Designing a minibinder for a fatty acid-binding protein-like target

The target is a fatty acid-binding protein-like molecule from Psoroptidia.

Target sequence: MAQVIPNDERFFGKFKLISSDNFDAFLKEIGVGFMQRKAANLASPDLELIKEEDGWTTIKVKTPIKNVVNRFKLGEFFQETRVDGKVCKSKVTFEPPNKFIQMQWDDNLEIKYVREFVDNKINVTSTCNGVECLRVYERADK

Starting binder sequence: HLTFDERAEANLRRAFRLGRELKRAREEGRPEEAARTARQIERTLDRIEADLKANGVDPDDVRGVMLYLSGLANPI

The two are predicted to dock like this:
């Protein structure tokens, strides 16, 4: 059954990272090296979520190093490159009324990201092998 | 006397600050400032790499972080 992205402005726009809990442990669990973990902890990314035509969604992760841009449709697999350079397969589904669930796989790992939109914030819960990280973004546009 | 960990973090913070400065200089059309900032980034990355190697950091970790940081001089 094909999922339809809600036509709801709260799921789109610009967001700034305002808190991060247990991110180092999560990155360690997925195999990111010590110095890469230090760099990632310092990057403090911004997110931009854009509704495209024909069901596509663009997610931009903005850091001082580079902008990472991905496009996806709900329920369809897509390929992306993780921060450590590993190529992964992902799928995003919508859990009404306010959650987007991303599953991400490589050869050895299954990673889950739950993006929950509450008020002007996104609560992003990242999980791998029982190690859980919470990162919170706050809306930065009007 | 900074520890290795403290020095590594300080150098990374400097690299990220310079990356933001470079992006701003390019966006505002200041090519001489951009060129100076790019050279500062390059020197900071060389220092980071040398320090990691001198402290016995796993070569794969060194390569990975230096590849990641190379984007500072060529932002998208």
């Amino acid at each position: 059954m094909a999922q339809v992205i809600p036509n709801d402005e709260r799921f789109f726009g610009k967001f700034k990272l305002i808190s991060s809990d247990n991110f180092d442990a999560f990155l360690k669990e997925i195999g990111v090296g010590f110095m890469q973990r230090k760099a990632a902890n310092l990057a403090s990314p911004d997110l931009e979520l854009i509704k495209e035509e024909d069901g596509w969604t663009t997610i931009k992760v903005k850091t001082p190093i580079k902008n990472v841009v991905n496009r996806f449709k709900l329920g369809e697999f897509f390929q992306e490159t993780r921060v450590d350079g590993k190529v992964c397969k992902s799928k995003v589904t919508f859990e009404p009324p306010n959650k987007f669930i991303q599953m991400q796989w490589d050869d050895n790992l299954e990673i889950k990201y739950v993006r929950e939109f509450v008020d002007n914030k996104i609560n992003v819960t990242s999980t791998c092998n029982g190690v859980e990280c919470l990162r919170v973004y706050e809306r930065a546009d009007k | 006397h900074l520890t290795f960990d403290e020095r590594a973090e300080a150098n990374l913070r400097r690299a990220f600050r310079l990356g933001r400065e470079l992006k701003r200089a390019r966006e505002e059309g200041r090519p001489e400032e951009a060129a100076r900032t790019a050279r500062q980034i390059e020197r900071t990355l060389d220092r980071i790499e040398a320090d990691l190697k001198a402290n016995g950091v796993d070569p794969d970790d060194v390569r990975g972080v230096m590849l990641y940081l190379s984007g500072l001089a060529n932002p998208i």

All structures and binding outcomes here are computational estimates, and none has been measured.

Round 1. The starting design is the first running best. Its L52, in helix 2, rests against target M35. How does L52→M alter the way the binder recognises the target?

Prediction: recognition improves, and this becomes the running best. M52 keeps the contact, while binder F4 gains target F34 and binder Y68 gains target K66. Flexible methionine may settle more easily against this nonpolar spot.

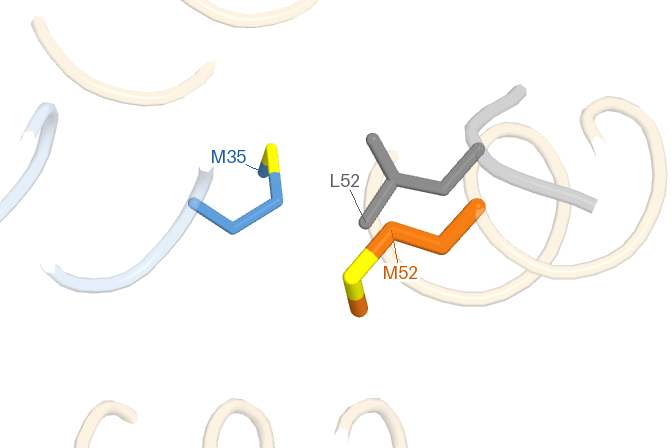
L52→M beside target M35, with the old side chain gray, the new one orange and target residues blue. Dashes in these pictures mark polar contacts in a single prediction; only those that persist from model to model count as bonds in the text.

Round 2. Binder F16, in helix 1, lies against target A39, L42, P64 and I65. How does the F16→L variant fare against the running best?

Prediction: about equally, so it is not kept. Leucine loses target A39 but holds the rest, suggesting that a smaller hydrophobic side chain can serve here.

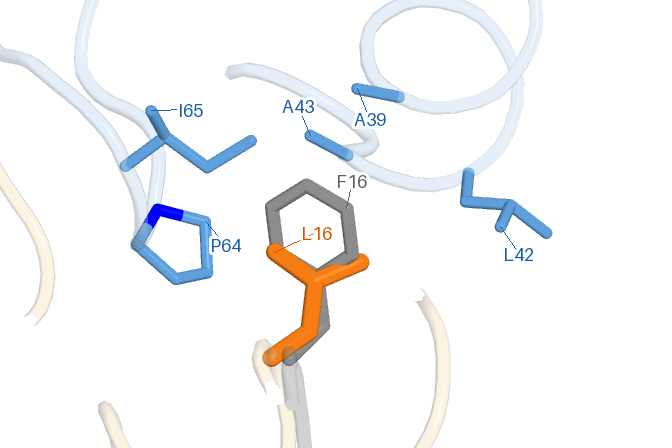
F16→L with target A39, L42, A43, P64 and I65.

Round 3. In binder helix 1, D5 touches target F34 and forms a salt bridge with target K38, while L12 contacts target M35, K38 and A39. Would D5→E/L12→R be a stronger or a weaker candidate?

Prediction: weaker, it seems. The binder shifts, R12 loses target M35, and the salt bridges from binder positions 5 and 9 to target K38 disappear. Arginine may sit poorly beside that lysine, though either edit could be responsible.

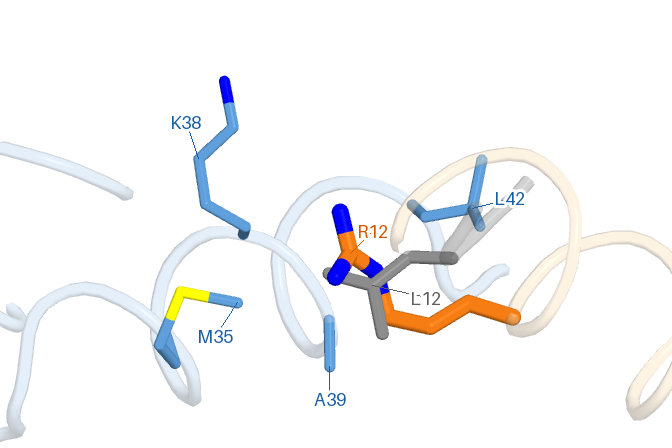
L12→R with target M35, K38, A39 and L42.

Round 4. Consider D5→N/L12→E, at the same two positions flanking target K38. Does it raise, lower or preserve binding?

Prediction: it lowers binding sharply, and no reliable binding arrangement emerges. Asparagine cannot form the salt bridge, and glutamate brings charge into a largely nonpolar contact, so both are suspects.

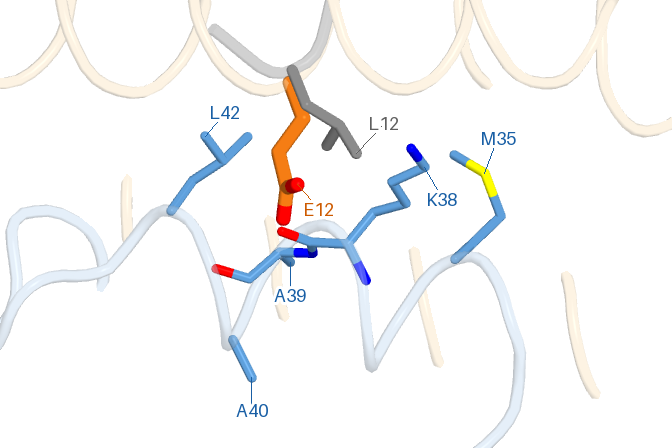
L12→E laid onto the earlier design's pose, with target M35, K38, A39, A40 and L42.

Round 5. Binder D5 pairs with target K38, and G71, in the loop after helix 3, only grazes target I65. Would D5→E/G71→I bind more weakly or more strongly than the running best?

Prediction: more weakly, most likely. I71 packs against target I65, but E5 touches F34 without bridging to K38. Glutamate has now missed that bridge twice, perhaps because of its extra length, although the isoleucine could also carry a cost.

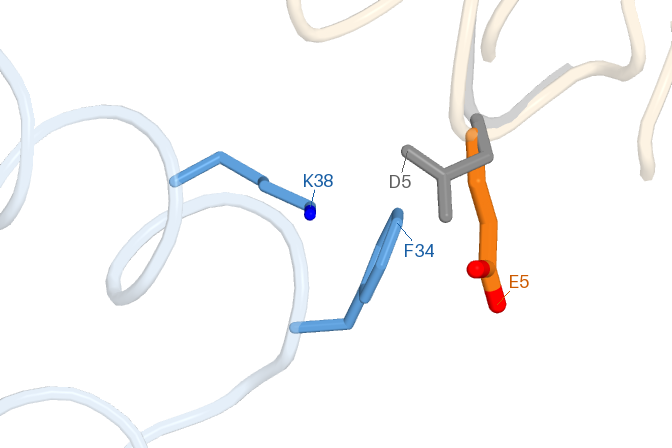
D5→E with target F34 and K38.

Round 6. Binder D5 faces target K38, and F16 covers the patch around target L42, P64 and I65. Does D5→R/F16→K give the target a stronger partner?

Prediction: no, a far weaker one, with no dependable placement. Arginine could repel target K38, and lysine could be costly to bury in the hydrophobic patch.

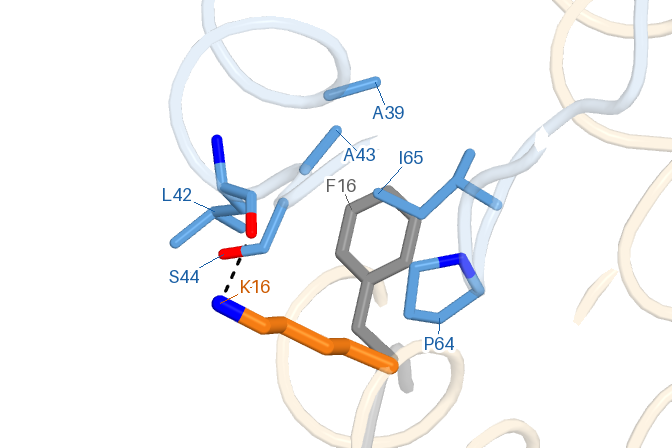
F16→K with target A39, L42, A43, S44, P64 and I65.

Round 7. Binder L12 contacts target M35, K38 and A39, and Y68, in helix 3, contacts target A39, I65 and K66. How does L12→V/Y68→F alter recognition?

Prediction: recognition worsens. In a shifted pose, V12 touches target A39 and L42 but leaves M35 and K38, and F68 loses K66. Valine's shorter reach or the missing hydroxyl may be to blame.

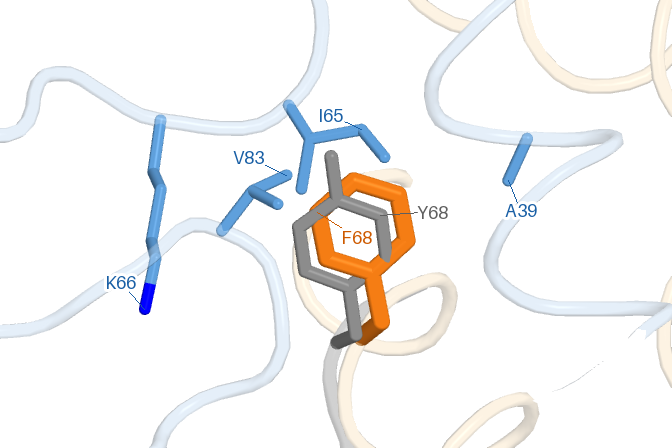
Y68→F with target A39, I65, K66 and V83.

Round 8. Binder R20, in helix 1, brushes target P64, and Y68 lies against target A39, I65 and K66. How does R20→E/Y68→T fare against the running best?

Prediction: about equally, and it is set aside. The binder moves, E20 packs against target P64, and T68 keeps I65 while hydrogen bonding to Q36. These gains may offset the lost ring and the loss of binder D5's salt bridge.

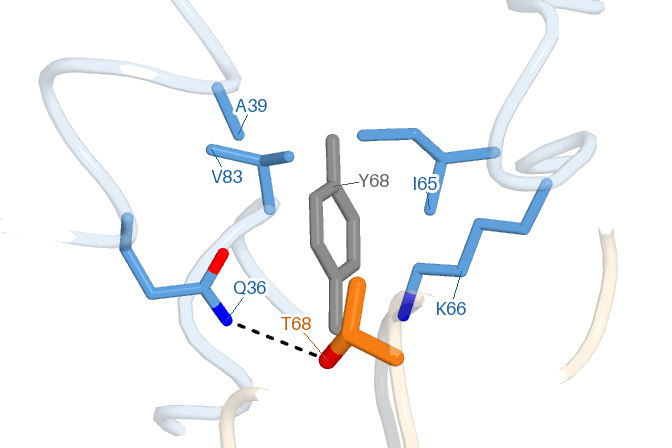
Y68→T with target Q36, A39, I65, K66 and V83.

Round 9. Binder L12 sits against target M35, K38 and A39. Would L12→E alone make a stronger or a weaker candidate?

Prediction: much weaker, it seems, with no trustworthy pose. This edit is enough to account for round 4. Despite the nearby target lysine, the position appears to need nonpolar packing more than an opposite charge.

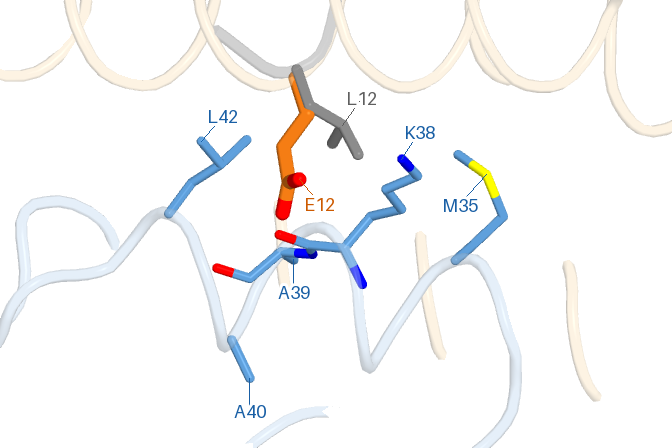
L12→E alone, laid onto the earlier design's pose, with target M35, K38, A39, A40 and L42.

Round 10. Binder F4, in helix 1, touches target F34, and V65, in helix 3, touches target M35. Consider F4→W/V65→L. Does it raise, lower or preserve binding?

Prediction: it preserves binding, and the running best stands. W4 adds target M35 and L65 adds target Q36. Larger hydrophobic residues seem to fit here without bringing an advantage.

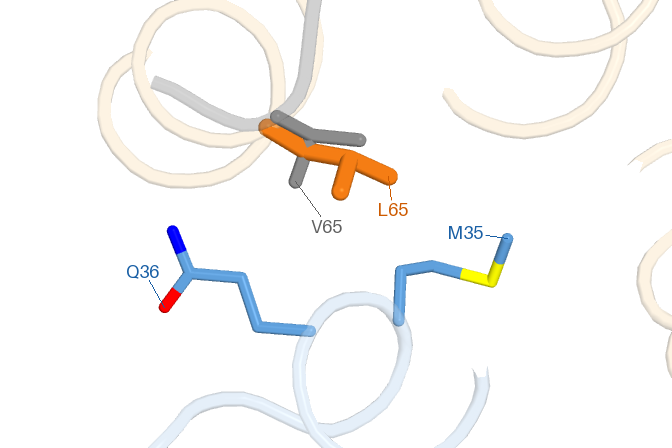
V65→L with target M35 and Q36.

Round 11. Binder G71 makes only glancing contact with target I65. Would G71→P bind more weakly or more strongly?

Prediction: probably neither, so glycine stays. Proline packs against target I65, and binder L12 gains target L42. The loop evidently tolerates a rigid residue, but the added contact brings no clear benefit.

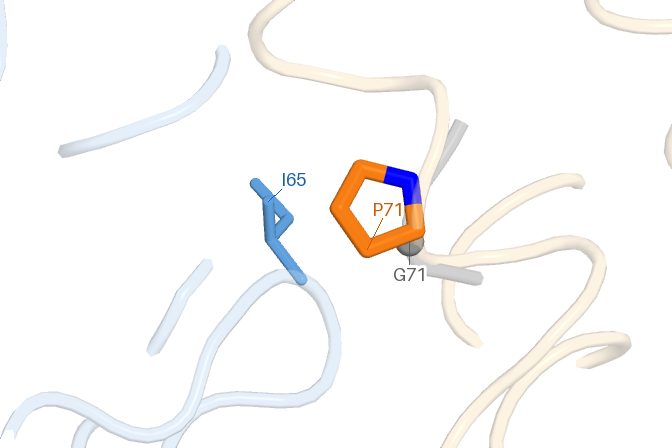
G71→P with target I65.

Round 12. Binder E9, in helix 1, forms a salt bridge with target K38, and loop residue L72 lies against target P64 and I65. Does E9→D/L72→K give the target a stronger partner?

Prediction: yes, and it becomes the running best. D9 only skims target K38 and L42, and K72 only skims target V68 and T81. The binder shifts, bringing its F4 to target M35, L12 to L42 and F16 to A43, while giving up some earlier contacts. The gain may come from this repositioning, but neither edit can be credited alone.

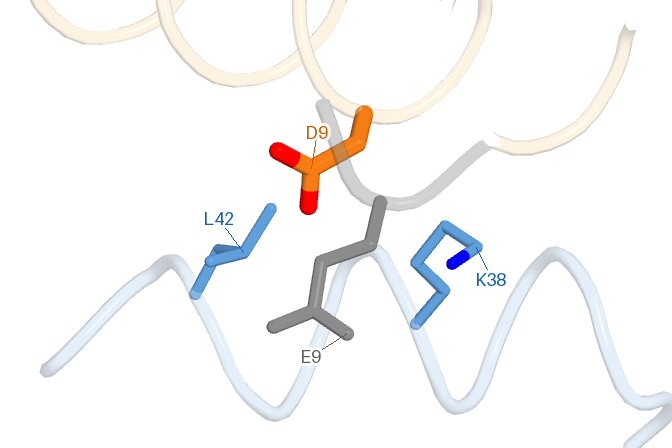
E9→D with target K38 and L42.

Round 13. In binder helix 3, D61 hydrogen bonds to the backbone of target F34, M35 and Q36, and Y68 now contacts target A39, A40, A43 and V83. How does D61→N/Y68→D alter recognition?

Prediction: recognition worsens greatly, leaving no reliable pose. Aspartate suits the exposed backbone NH groups at the start of a target helix, and neutral asparagine may hold them less well. D68 also puts charge on a nonpolar surface.

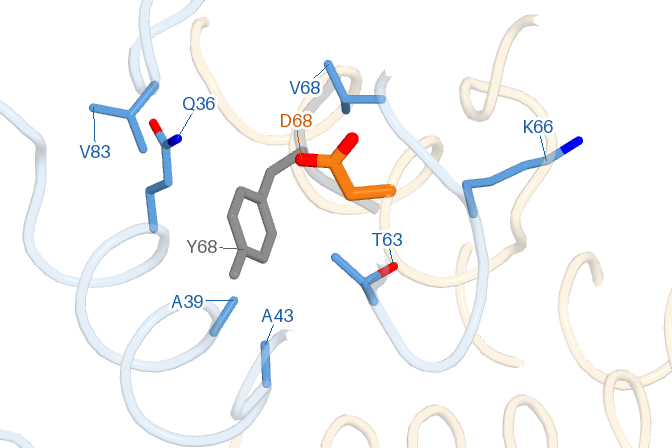
Y68→D laid onto the earlier design's pose, with target Q36, A39, A43, T63, K66, V68 and V83.

Round 14. Binder D61 caps that target helix, and Y68 covers its alanines. How does D61→Y/Y68→I fare against the running best?

Prediction: far worse. Position 61 retains its hydrogen bonds to the target backbone, but I68 leaves the alanines and touches target V83 and D84. Losing either the charge at 61 or the ring's coverage at 68 could explain the drop.

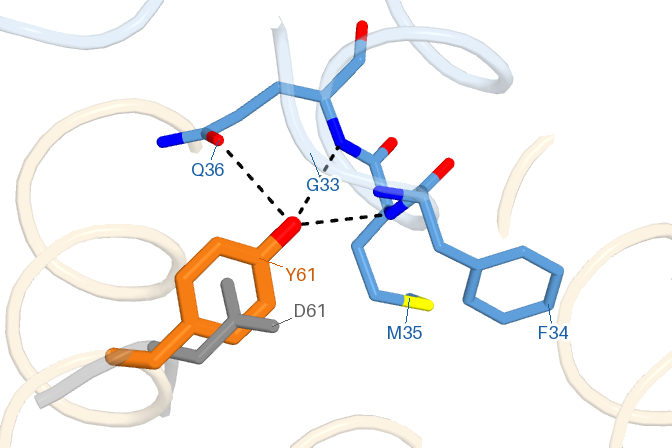
D61→Y, with the old binder laid onto the new pose, beside target G33, F34, M35 and Q36.

Round 15. Binder I41, in helix 2, grazes target I65. Loop residue N74 hydrogen bonds to target E80 and pairs backbone to backbone with target T81 and V83. Would I41→L/N74→W be a stronger or a weaker candidate?

Prediction: it seems equivalent, and is not adopted. L41 packs against target I65. W74 trades the bond to target E80 for packing on I59, V61, V68 and N70. The backbone pairing survives and may matter more than the side chain.

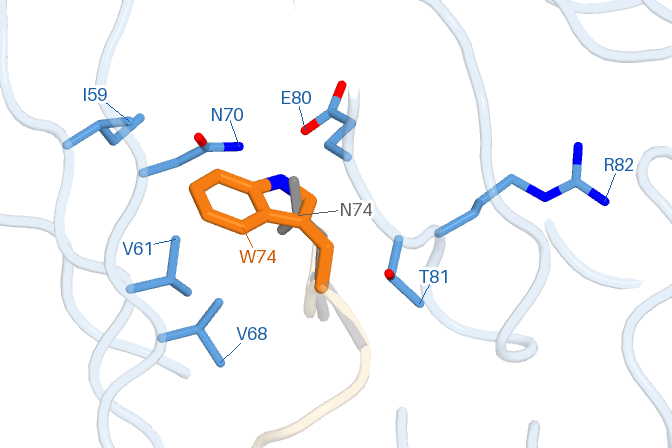
N74→W with target I59, V61, V68, N70, E80, T81 and R82.

Round 16. Binder K72 lightly touches target V68 and T81. Consider K72→Y. Does it raise, lower or preserve binding?

Prediction: it lowers binding. Tyrosine merely brushes target T81, and binder K23 loses its hydrogen bond to the backbone of target T63. The effect may be indirect, since position 72 makes so little contact.

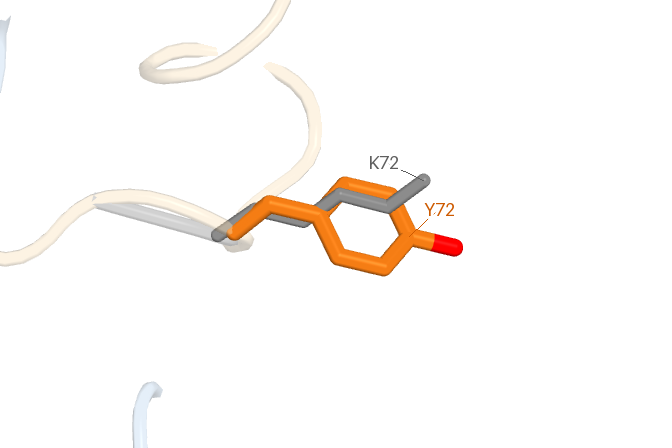
K72→Y, with no target residue close enough to be drawn.

Round 17. In binder helix 1, A8 touches target M35, and F16 contacts target L42, A43, P64 and I65. Would A8→G/F16→L bind more weakly or more strongly?

Prediction: much more weakly, most likely. G8 hardly reaches the target, L16 loses target A43 and I65, and binder K23 and D61 lose bonds to target T63 and M35, respectively. F16→L was neutral in round 2, so glycine may be loosening the helix, or the newer pose may depend more on phenylalanine.

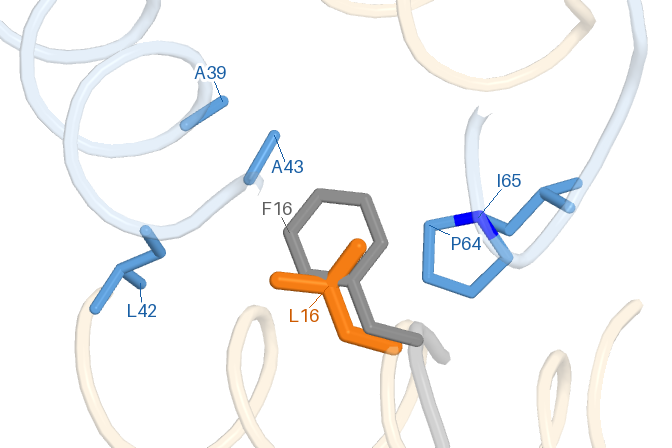
F16→L with target A39, L42, A43, P64 and I65.

Round 18. Binder L67, in helix 3, grazes target G85, and loop residue A73 touches target V83. Does L67→M/A73→V give the target a stronger partner?

Prediction: yes, a far stronger one, which becomes the running best. V73 contacts both target T81 and V83, while M67 makes no consistent contact. Valine favors extended backbone and may fit well along this target strand, though an indirect contribution from methionine remains possible.

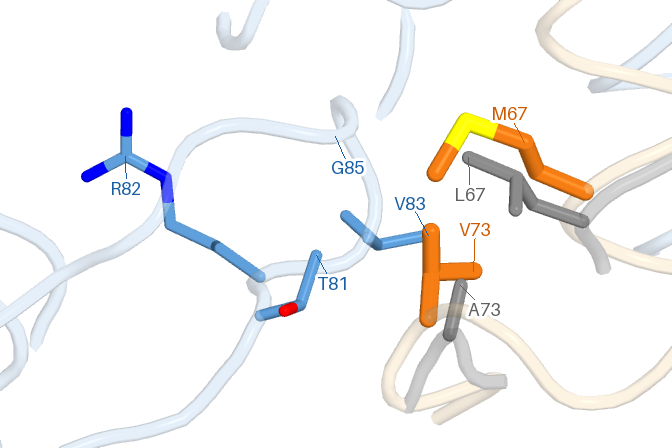
A73→V and L67→M with target T81, R82, V83 and G85.

Round 19. Binder K23, in helix 1, hydrogen bonds to target N67 and the backbone of target T63. L69, in helix 3, skims target A39, I65 and K66. How does K23→L/L69→F alter recognition?

Prediction: recognition worsens greatly. L23 touches target P64 but cannot make lysine's bonds. F69 packs against target I65, while binder F16 loses I65 and binder Y68 loses target Q36 and A39. Lost polar anchoring and crowding by the new ring are both plausible causes.

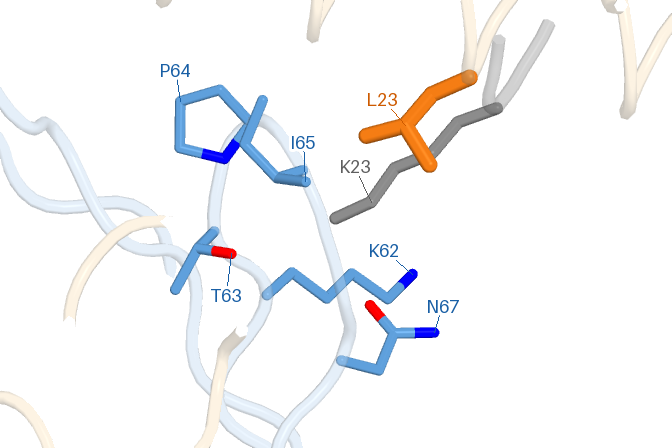
K23→L with target K62, T63, P64, I65 and N67.

The best design overall comes from round 18. It carries E9→D/L52→M/L67→M/L72→K/A73→V and is predicted to bind far better than the start.

Final binder sequence: HLTFDERADANLRRAFRLGRELKRAREEGRPEEAARTARQIERTLDRIEADMKANGVDPDDVRGVMMYLSGKVNPI

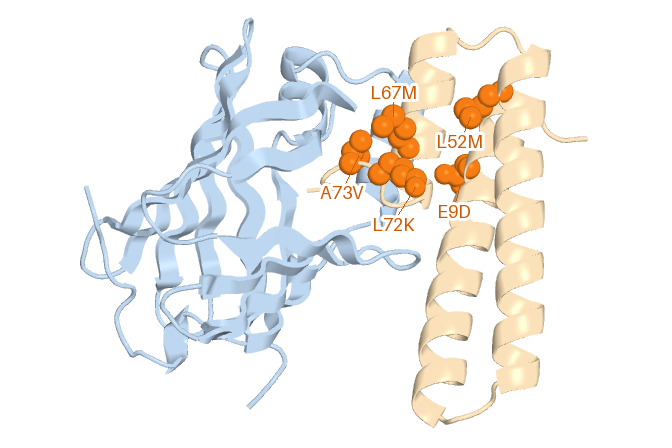
The final complex, with the target pale blue, the binder pale orange and the side chains that differ from the start as orange spheres.

The predictions favor hydrophobic coverage of the target's helical face. Binder F4, M52, V57 and V65 surround target M35, L12 lies against target K38, A39 and L42, and F16 spans target L42, A43, P64 and I65. Binder Y68 covers target A39, A40, A43 and V83. Along the target's strands, the favored design places V73 against T81 and V83, and pairs the backbone of its residue 74 with target T81.

The favored polar residues are binder D5 beside target K38, D61 at the start of the target helix, and K23 beside target T63 and N67, although these were changed only alongside other edits. Lysine is preferred to tyrosine at binder position 72. The clearest thing to avoid is glutamate at position 12. Paired edits also caution against charge at 16 or 68, glycine at 8 and a bulky ring at 69, while extra bulk at 4, 65, 71 or 74 brings no predicted gain.